The target was a stress-response A/B barrel domain-containing protein from Planctomycetota, with this sequence: MMRLRTPYQALYLFSGILCGLSVLSGCSTSDKQGGTRQINHVVLFHLQDPADASALQKDCAAWLKPLPEVSYYACGPHVDVGRTNVTDDYALGLIVSFENQSEYDAYLKAPAHVMLVEKWKPEFSGLTIYDIGNGTLD

The starting binder was a 117-residue nanobody: QVQLQESGGGLVQPGGSLRLSCAASGSSIRNAYVGWYRQAPGKQREPVAISAPSGITAYAEPVKGRFTISRDNAQNKVYLQMNSLKPEDTAVYYCWLFDPARERRSWGQGTQVTVSS

Folding the sequences together gives this model.
């Protein structure tokens, strides 16, 4: 994943504890567009019983969307727009975005995320995961 | 819009207990997610505990069984009861809140907890 060398890293170093927390905690809806080291974590859930997708979607919304590490959240079923070559073999899709690696690492250890994984891991038949950057290629 | 103020931090010996309090103003906590994060010197901020509006709670592994998050919706307060404290628990503890209706997060200013002989 290509990373941008932007002044946003300087913001973390420059902010001190209070300013850094305000930027991290308050930026989920007010982040600058482009030029950030944003990580887009895309999960396609394959379930042993596809009928469980609605319950999984509700749990993701209840436990992942609120997390302060999350700068963007989307979760829902496949949308059929009539195009070929669009993958449709998953029960539920999740997109969770992070400002940087530190927020991603904190998300993975967050109690709500751990609890959700412990509940649902036995019900997965597979996971397809893409971590996609928001930087530019040379 | 929502303001959060932590209190109850201090110096405590290993094995001791502290109860942190977080007073919220500007909005009710009843339908909000509330929780605690902590940051030790030179480390990244890390999650400690979360309480959903449903009443369900979750805890980070290092504090499970020792810390208890609770809320008092009538007093508009969130608590963190910390038992069996260890030197590793030394950090600034931050209260946070997520308002799902506005999709807005708020943070307190933090309270210092120091666990030392």
């Amino acid at each position: 994943m290509m990373r941008l060398r932007t002044p946003y890293q300087a913001l973390y170093l420059f902010s001190g504890i209070l300013c850094g927390l305000s930027v991290l905690s308050g930026c989920s809806t007010s982040d600058k567009q482009g030029g950030t080291r944003q990580i887009n974590h895309v999960v396609l859930f394959h379930l042993q019983d596809p009928a469980d997708a609605s319950a999984l979607q509700k749990d993701c919304a209840a436990w992942l969307k609120p997390l302060p590490e999350v700068s963007y959240y989307a979760c829902g079923p496949h949308v059929d727009v009539g195009r070929t070559n669009v993958t449709d073999d998953y029960a539920l899709g999740l997109i969770v975005s992070f400002e940087n690696q530190s927020e991603y690492d904190a998300y993975l250890k967050a109690p709500a995320h751990v609890m959700l994984v412990e509940k649902w891991k036995p019900e997965f038949s597979g996971l397809t995961i893409y971590d996609i950057g928001n930087g530019t290629l040379d | 819009q929502v303001q959060l103020q932590e209190s109850g931090g201090g110096l405590v010996q290993p094995g001791g207990s502290l109860r942190l309090s977080c007073a919220a103003s500007g909005s009710s906590i009843r339908n909000a997610y509330v929780g605690w994060y902590r940051q030790a010197p030179g480390k990244q901020r890390e999650p400690v505990a979360i309480s959903a509006p449903s009443g369900i709670t979750a805890y980070a592994e290092p504090v499970k069984g020792r810390f208890t998050i609770s809320r008092d919706n009538a007093q508009n307060k969130v608590y963190l009861q910390m038992n069996s404290l260890k030197p590793e628990d030394t950090a600034v503890y931050y209260c946070w809140l997520f308002d799902p209706a506005r999709e807005r997060r708020s943070w307190g200013q933090g309270t210092q907890v120091t666990v030392s002989s």

Binding effects and structures alike came from computational prediction, and none was measured. The site centred on the target's loop from P66 to V70, flanked by helical residues including A62, W63, K65 and P111. It offered nonpolar rings, exposed backbone groups and a few charges, which the nanobody met with all three CDRs and part of its framework.

## Design 1: S54T and R105K

Predicted affinity after S54T and R105K was essentially unchanged. Binder position 54, in CDR2, made no stable contact with either side chain. In CDR3, R105 had hydrogen-bonded to the target backbone at K65, P66, L67 and V70. Lysine, in a shifted pose, kept the bonds to L67 and V70, suggesting that arginine's wider network was dispensable. The starting design was retained.

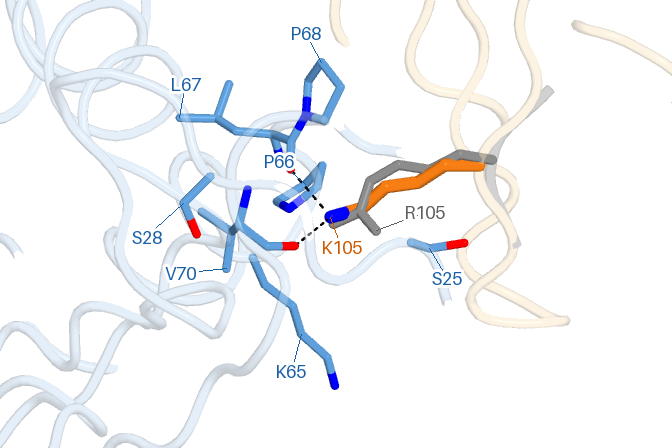
R105K beside target K65 to P68 and V70, with the old side chain gray, the new one orange and target residues blue. Throughout, dashed lines are the polar contacts of just the one model drawn; only those that persist from model to model count as bonds in the text.

## Design 2: E103Y and R105W

With E103Y and R105W, the binder was predicted to rank far below the starting design, and no reliable complex emerged. These CDR3 mutations removed both the carboxylate that paired with target K65 and the cation that bonded to the loop backbone. Either loss, or the added aromatic bulk, could have been responsible.

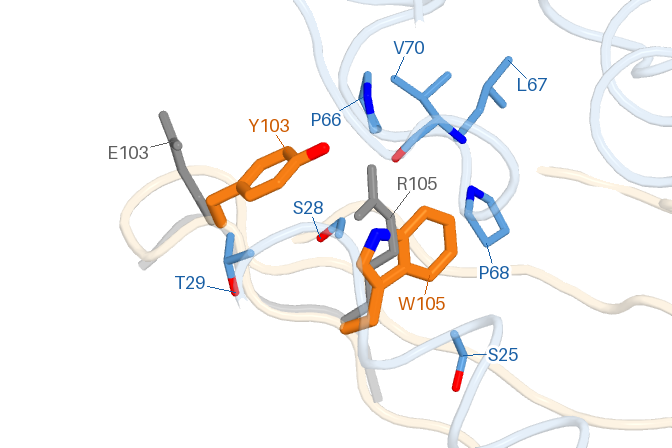
E103Y and R105W laid onto the earlier pose, near target P66, L67, P68 and V70.

## Design 3: A52L and R105K

Following A52L and R105K, modelled binding was enhanced. In CDR2, leucine lay against target W63 as alanine had, while the pose shifted and binder I56 moved from W63 to target M115. K105 again bonded to the target backbone at L67 and V70. Since lysine had brought no gain in design 1, leucine's larger nonpolar surface was the likelier cause, although it was not tested alone. This became the best design so far.

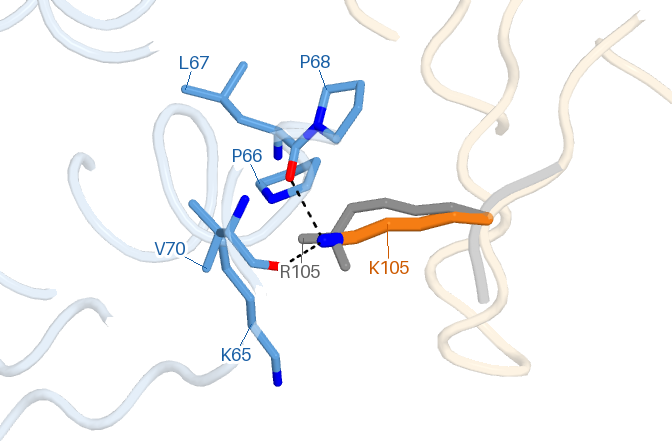
R105K near target K65 to P68 and V70, with the old binder laid onto the new pose.

## Design 4: L52N and A58G

L52N and A58G, both in CDR2, were expected to impair binding. Asparagine still met target W63, but presented a polar amide to its ring. Binder A58 had rested on target P111, whereas glycine only grazed P111 and M115. A poorer match to the tryptophan was plausible, but this pair could not separate the two effects.

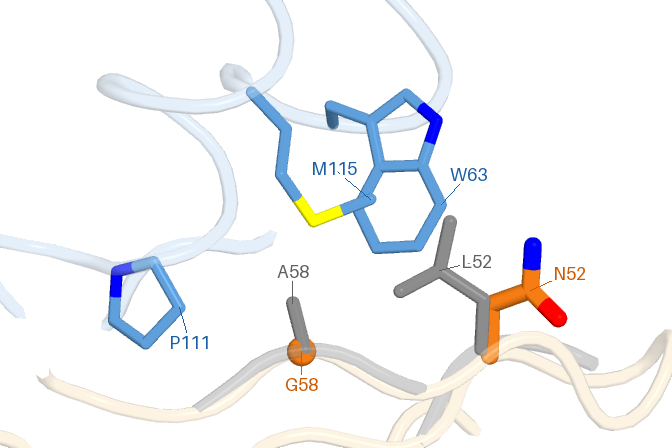
L52N and A58G near target W63, P111 and M115, with the old binder laid onto the new pose.

## Design 5: A58F

The computed effect of A58F on binding was strongly detrimental. Phenylalanine reached beyond target P111 to W63, A112 and M115, but the pose shifted, and binder L52 and I56 lost their respective contacts with W63 and M115. The ring appeared to gain its own contacts by displacing its neighbours.

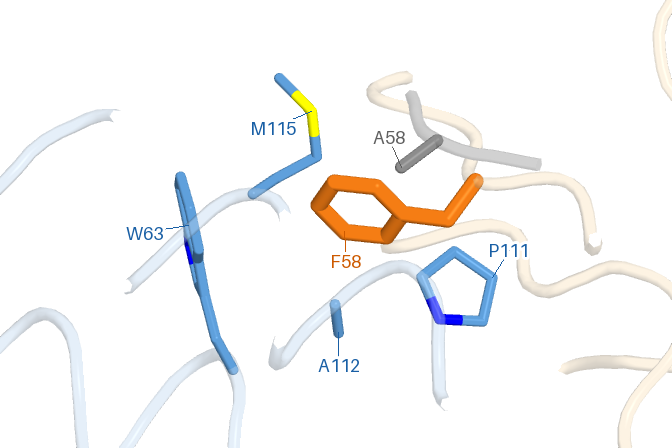
A58F among target W63, P111, A112 and M115.

## Design 6: W96K

Predicted affinity after W96K was sharply reduced, and the binder could not be placed with confidence. This CDR3 tryptophan had covered target P66, L67 and P68. A flexible, charged chain was presumably a poor substitute for a broad ring on that nonpolar stretch.

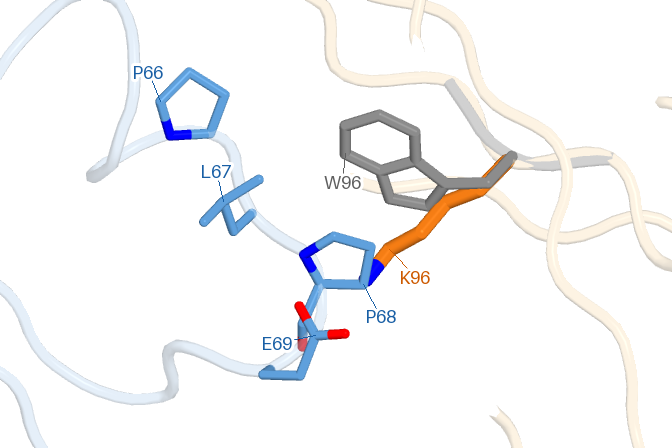
W96K laid onto the earlier pose, beside target P66 to E69.

## Design 7: Y33E and F98L

With Y33E and F98L, the binder was predicted to rank far below the best design so far. Both Y33 in CDR1 and F98 in CDR3 had pressed against target P66, and Y33 had also hydrogen-bonded to the backbone of target A62. The variant had no dependable pose. Removing both rings while bringing a charge near the proline may have undone this patch.

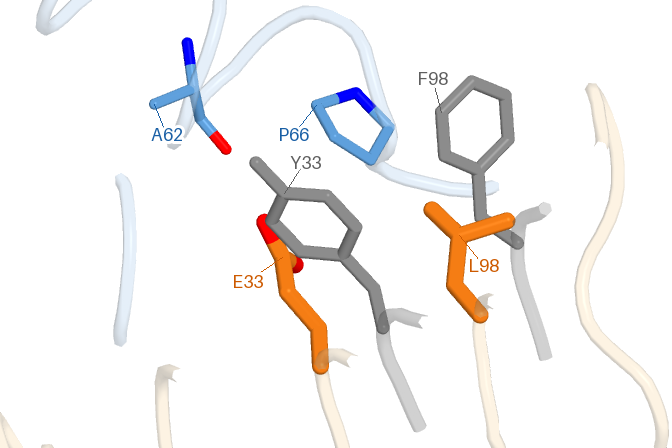
Y33E and F98L beside target A62 and P66.

## Design 8: Y59W and F98D

Following Y59W and F98D, modelled binding was greatly reduced, leaving the geometry uncertain. Binder Y59, in CDR2, had only brushed target P111, whereas F98 had sat against target P66. Aspartate would be costly to bury there, although the larger ring at 59 could also have contributed.

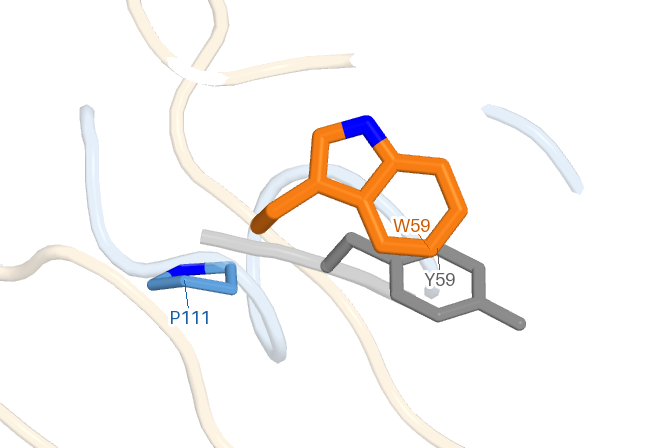
Y59W beside target P111.

## Design 9: W96L

W96L was predicted to impair binding severely, and no credible pose was found. Leucine preserved the nonpolar character of the side chain that had spanned target P66 to P68. Hydrophobicity alone thus seemed insufficient without the breadth and flatness of the indole.

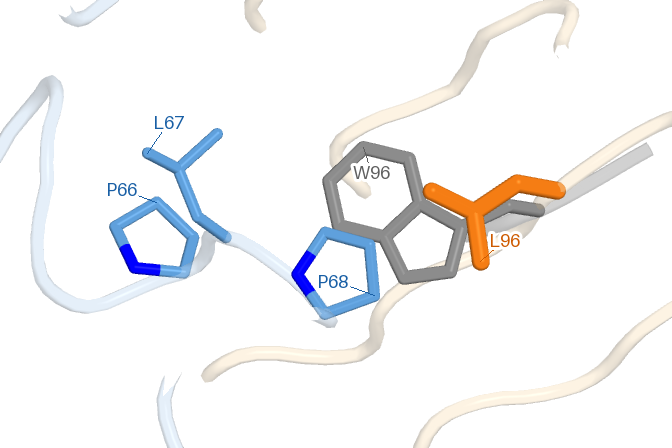
W96L beside target P66, L67 and P68.

## Design 10: I50M

The predicted effect of I50M on binding was detrimental. This CDR2 isoleucine had lightly touched target L67, P111 and A112, while methionine settled against L67 in a shifted pose. The contacts did not explain the decline.

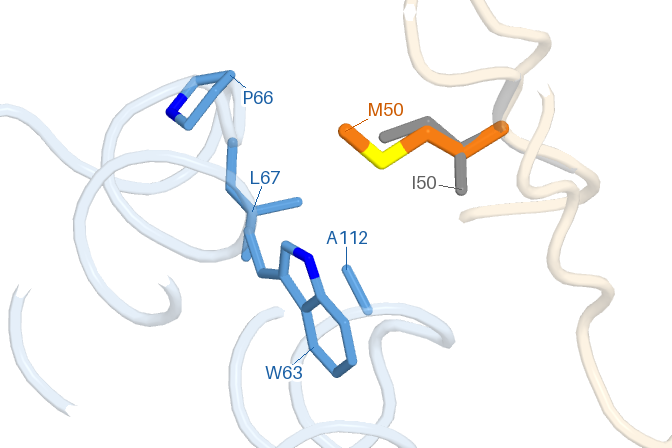
I50M near target W63, P66, L67 and A112, with the old binder laid onto the new pose.

## Design 11: A58V and Y59D

Computed affinity after A58V and Y59D was much reduced. Valine met target M115 as well as P111, and aspartate, like tyrosine, scarcely reached P111. The pose shifted, and framework Q44 lost a hydrogen bond to target S102. Crowding at binder position 58 would agree with design 5, but the new charge could not be excluded as a cause.

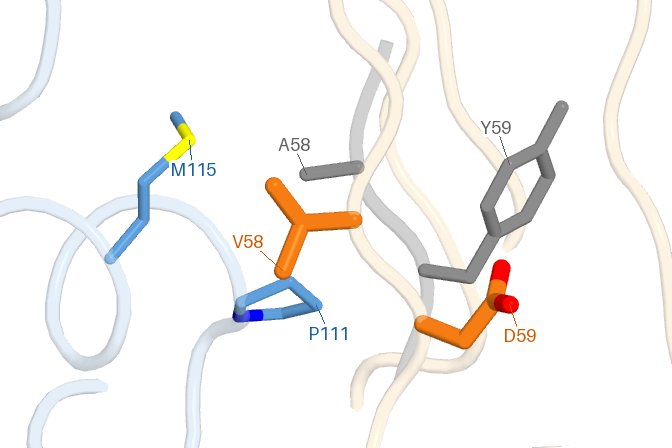
A58V and Y59D beside target P111 and M115.

## Design 12: I56V and W96M

With I56V and W96M, the binder was expected to rank far below the best design so far and had no well-defined placement. Valine shortened the CDR2 side chain that had met target M115, and methionine removed the ring over target P66 to P68. The earlier single mutations at 96 suggested that losing tryptophan could have been enough.

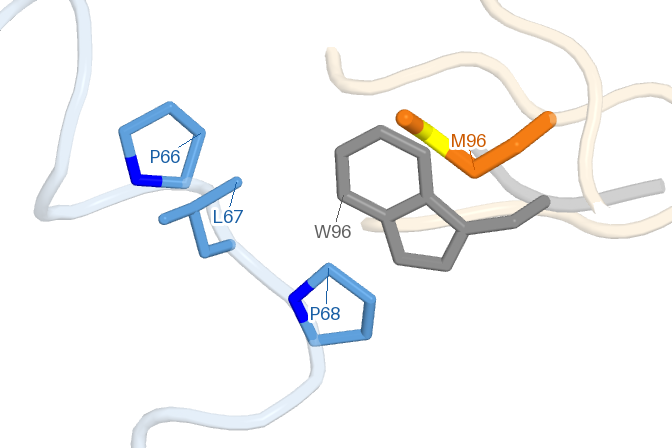
W96M beside target P66, L67 and P68.

## Design 13: I56Y

Following I56Y, predicted binding fell steeply. Isoleucine had made an aliphatic contact with target M115. The longer, rigid tyrosine may not have fitted there, although no trustworthy pose was available to confirm it.

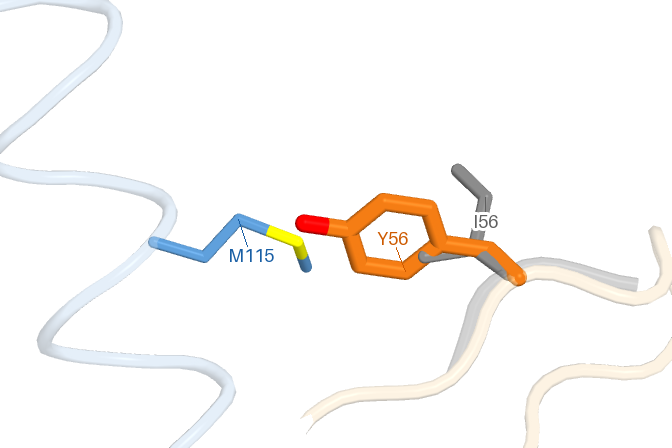
I56Y laid onto the earlier pose, beside target M115.

## Design 14: A32S and Y33V

A32S and Y33V, both in CDR1, were predicted to improve binding. Position 32 had no persistent target contact before or after. Valine kept tyrosine's contact with target P66 but gave up those with A62, including the hydrogen bond, and binder K105 gained packing against target L67. A compact nonpolar residue may have allowed better seating, or serine may have influenced the CDR's shape. Both mutations joined the best design so far.

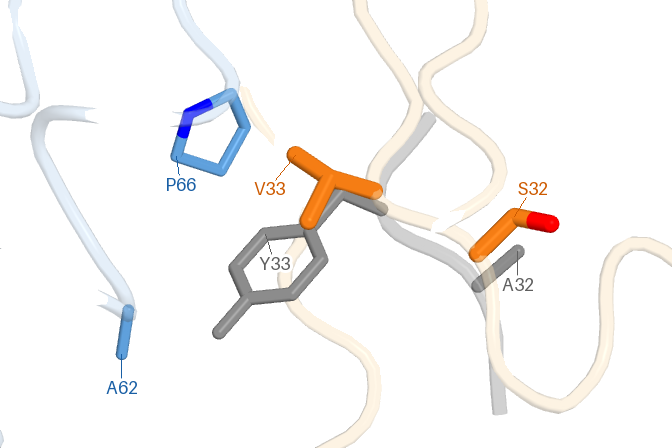
A32S and Y33V near target A62 and P66.

## Design 15: F98Y and E103L

The expected effect of F98Y and E103L on binding was roughly neutral. Tyrosine preserved the aromatic contact with target P66, while leucine gave up the salt bridge to target K65 and hardly touched it. Unless the two effects cancelled, that ion pair contributed little. Neither mutation was kept.

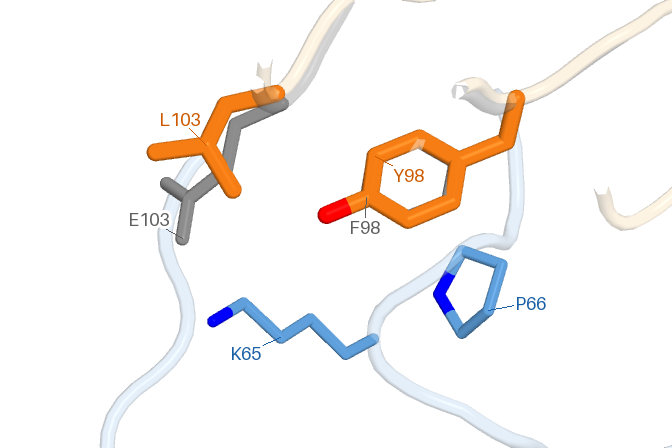
F98Y and E103L near target K65 and P66, with the old binder laid onto the new pose.

## Design 16: A58G

Predicted affinity after A58G alone was improved, and the mutation was kept. Alanine had by now rested on target P111 and M115, which glycine merely skimmed. As the pose shifted, binder I56 regained target W63 and binder I50 lost target A112. Removing the methyl group may have let CDR2 settle more favorably. The result also pointed to L52N as the liability in design 4, though the background differed.

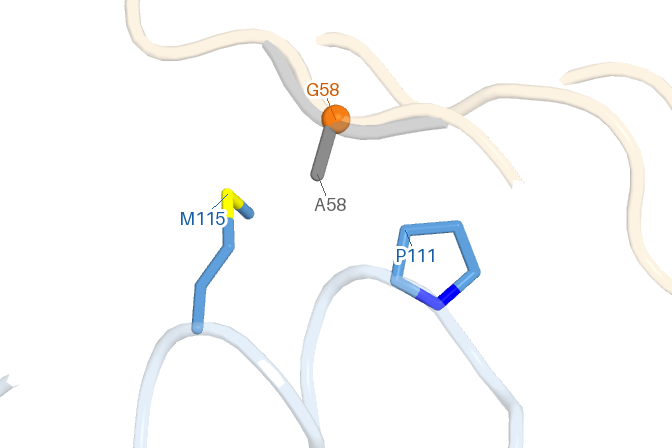
A58G near target P111 and M115, with the old binder laid onto the new pose.

## Recognition of the site

Design 16 was the best overall, carrying A32S, Y33V, A52L, A58G and R105K. It was predicted to bind far better than the start, with a confidently modelled interface.

Its sequence was: QVQLQESGGGLVQPGGSLRLSCAASGSSIRNSVVGWYRQAPGKQREPVAISLPSGITGYAEPVKGRFTISRDNAQNKVYLQMNSLKPEDTAVYYCWLFDPARERKSWGQGTQVTVSS

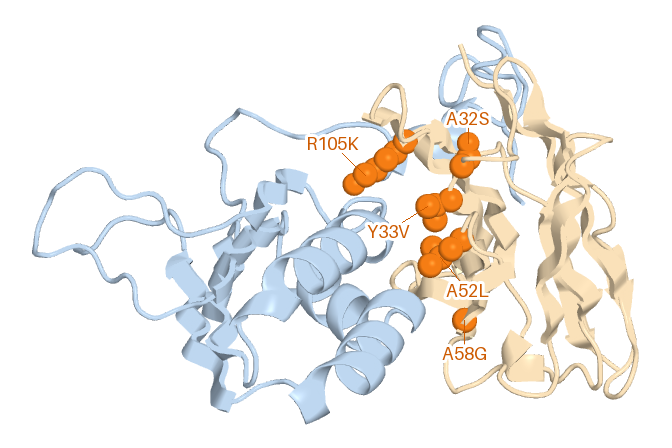
The final complex, with the target pale blue, the binder pale orange and side chains that differ from the start as orange spheres.

The predictions favored aromatic cover for the target's P66 to P68 stretch, above all from binder W96, which lysine and leucine could not replace. Beside target P66 they favored phenylalanine or tyrosine at binder position 98, and valine at 33 accompanied by serine at 32. At binder position 105, lysine or arginine supplied hydrogen bonds to the loop backbone, whereas the salt bridge from binder E103 appeared optional. Framework Y37, Q44, P47 and W107 also met the target but were never varied.

Against target W63, P111 and M115, the predictions favored aliphatic L52 and I56 in the binder, with glycine at 58 and isoleucine retained at 50. They argued against bulk at 58, tyrosine at 56 and loss of the ring at 96. Less certainly, because the evidence came from paired mutations, they also disfavored acidic residues at 33 or 98 and a polar residue at 52.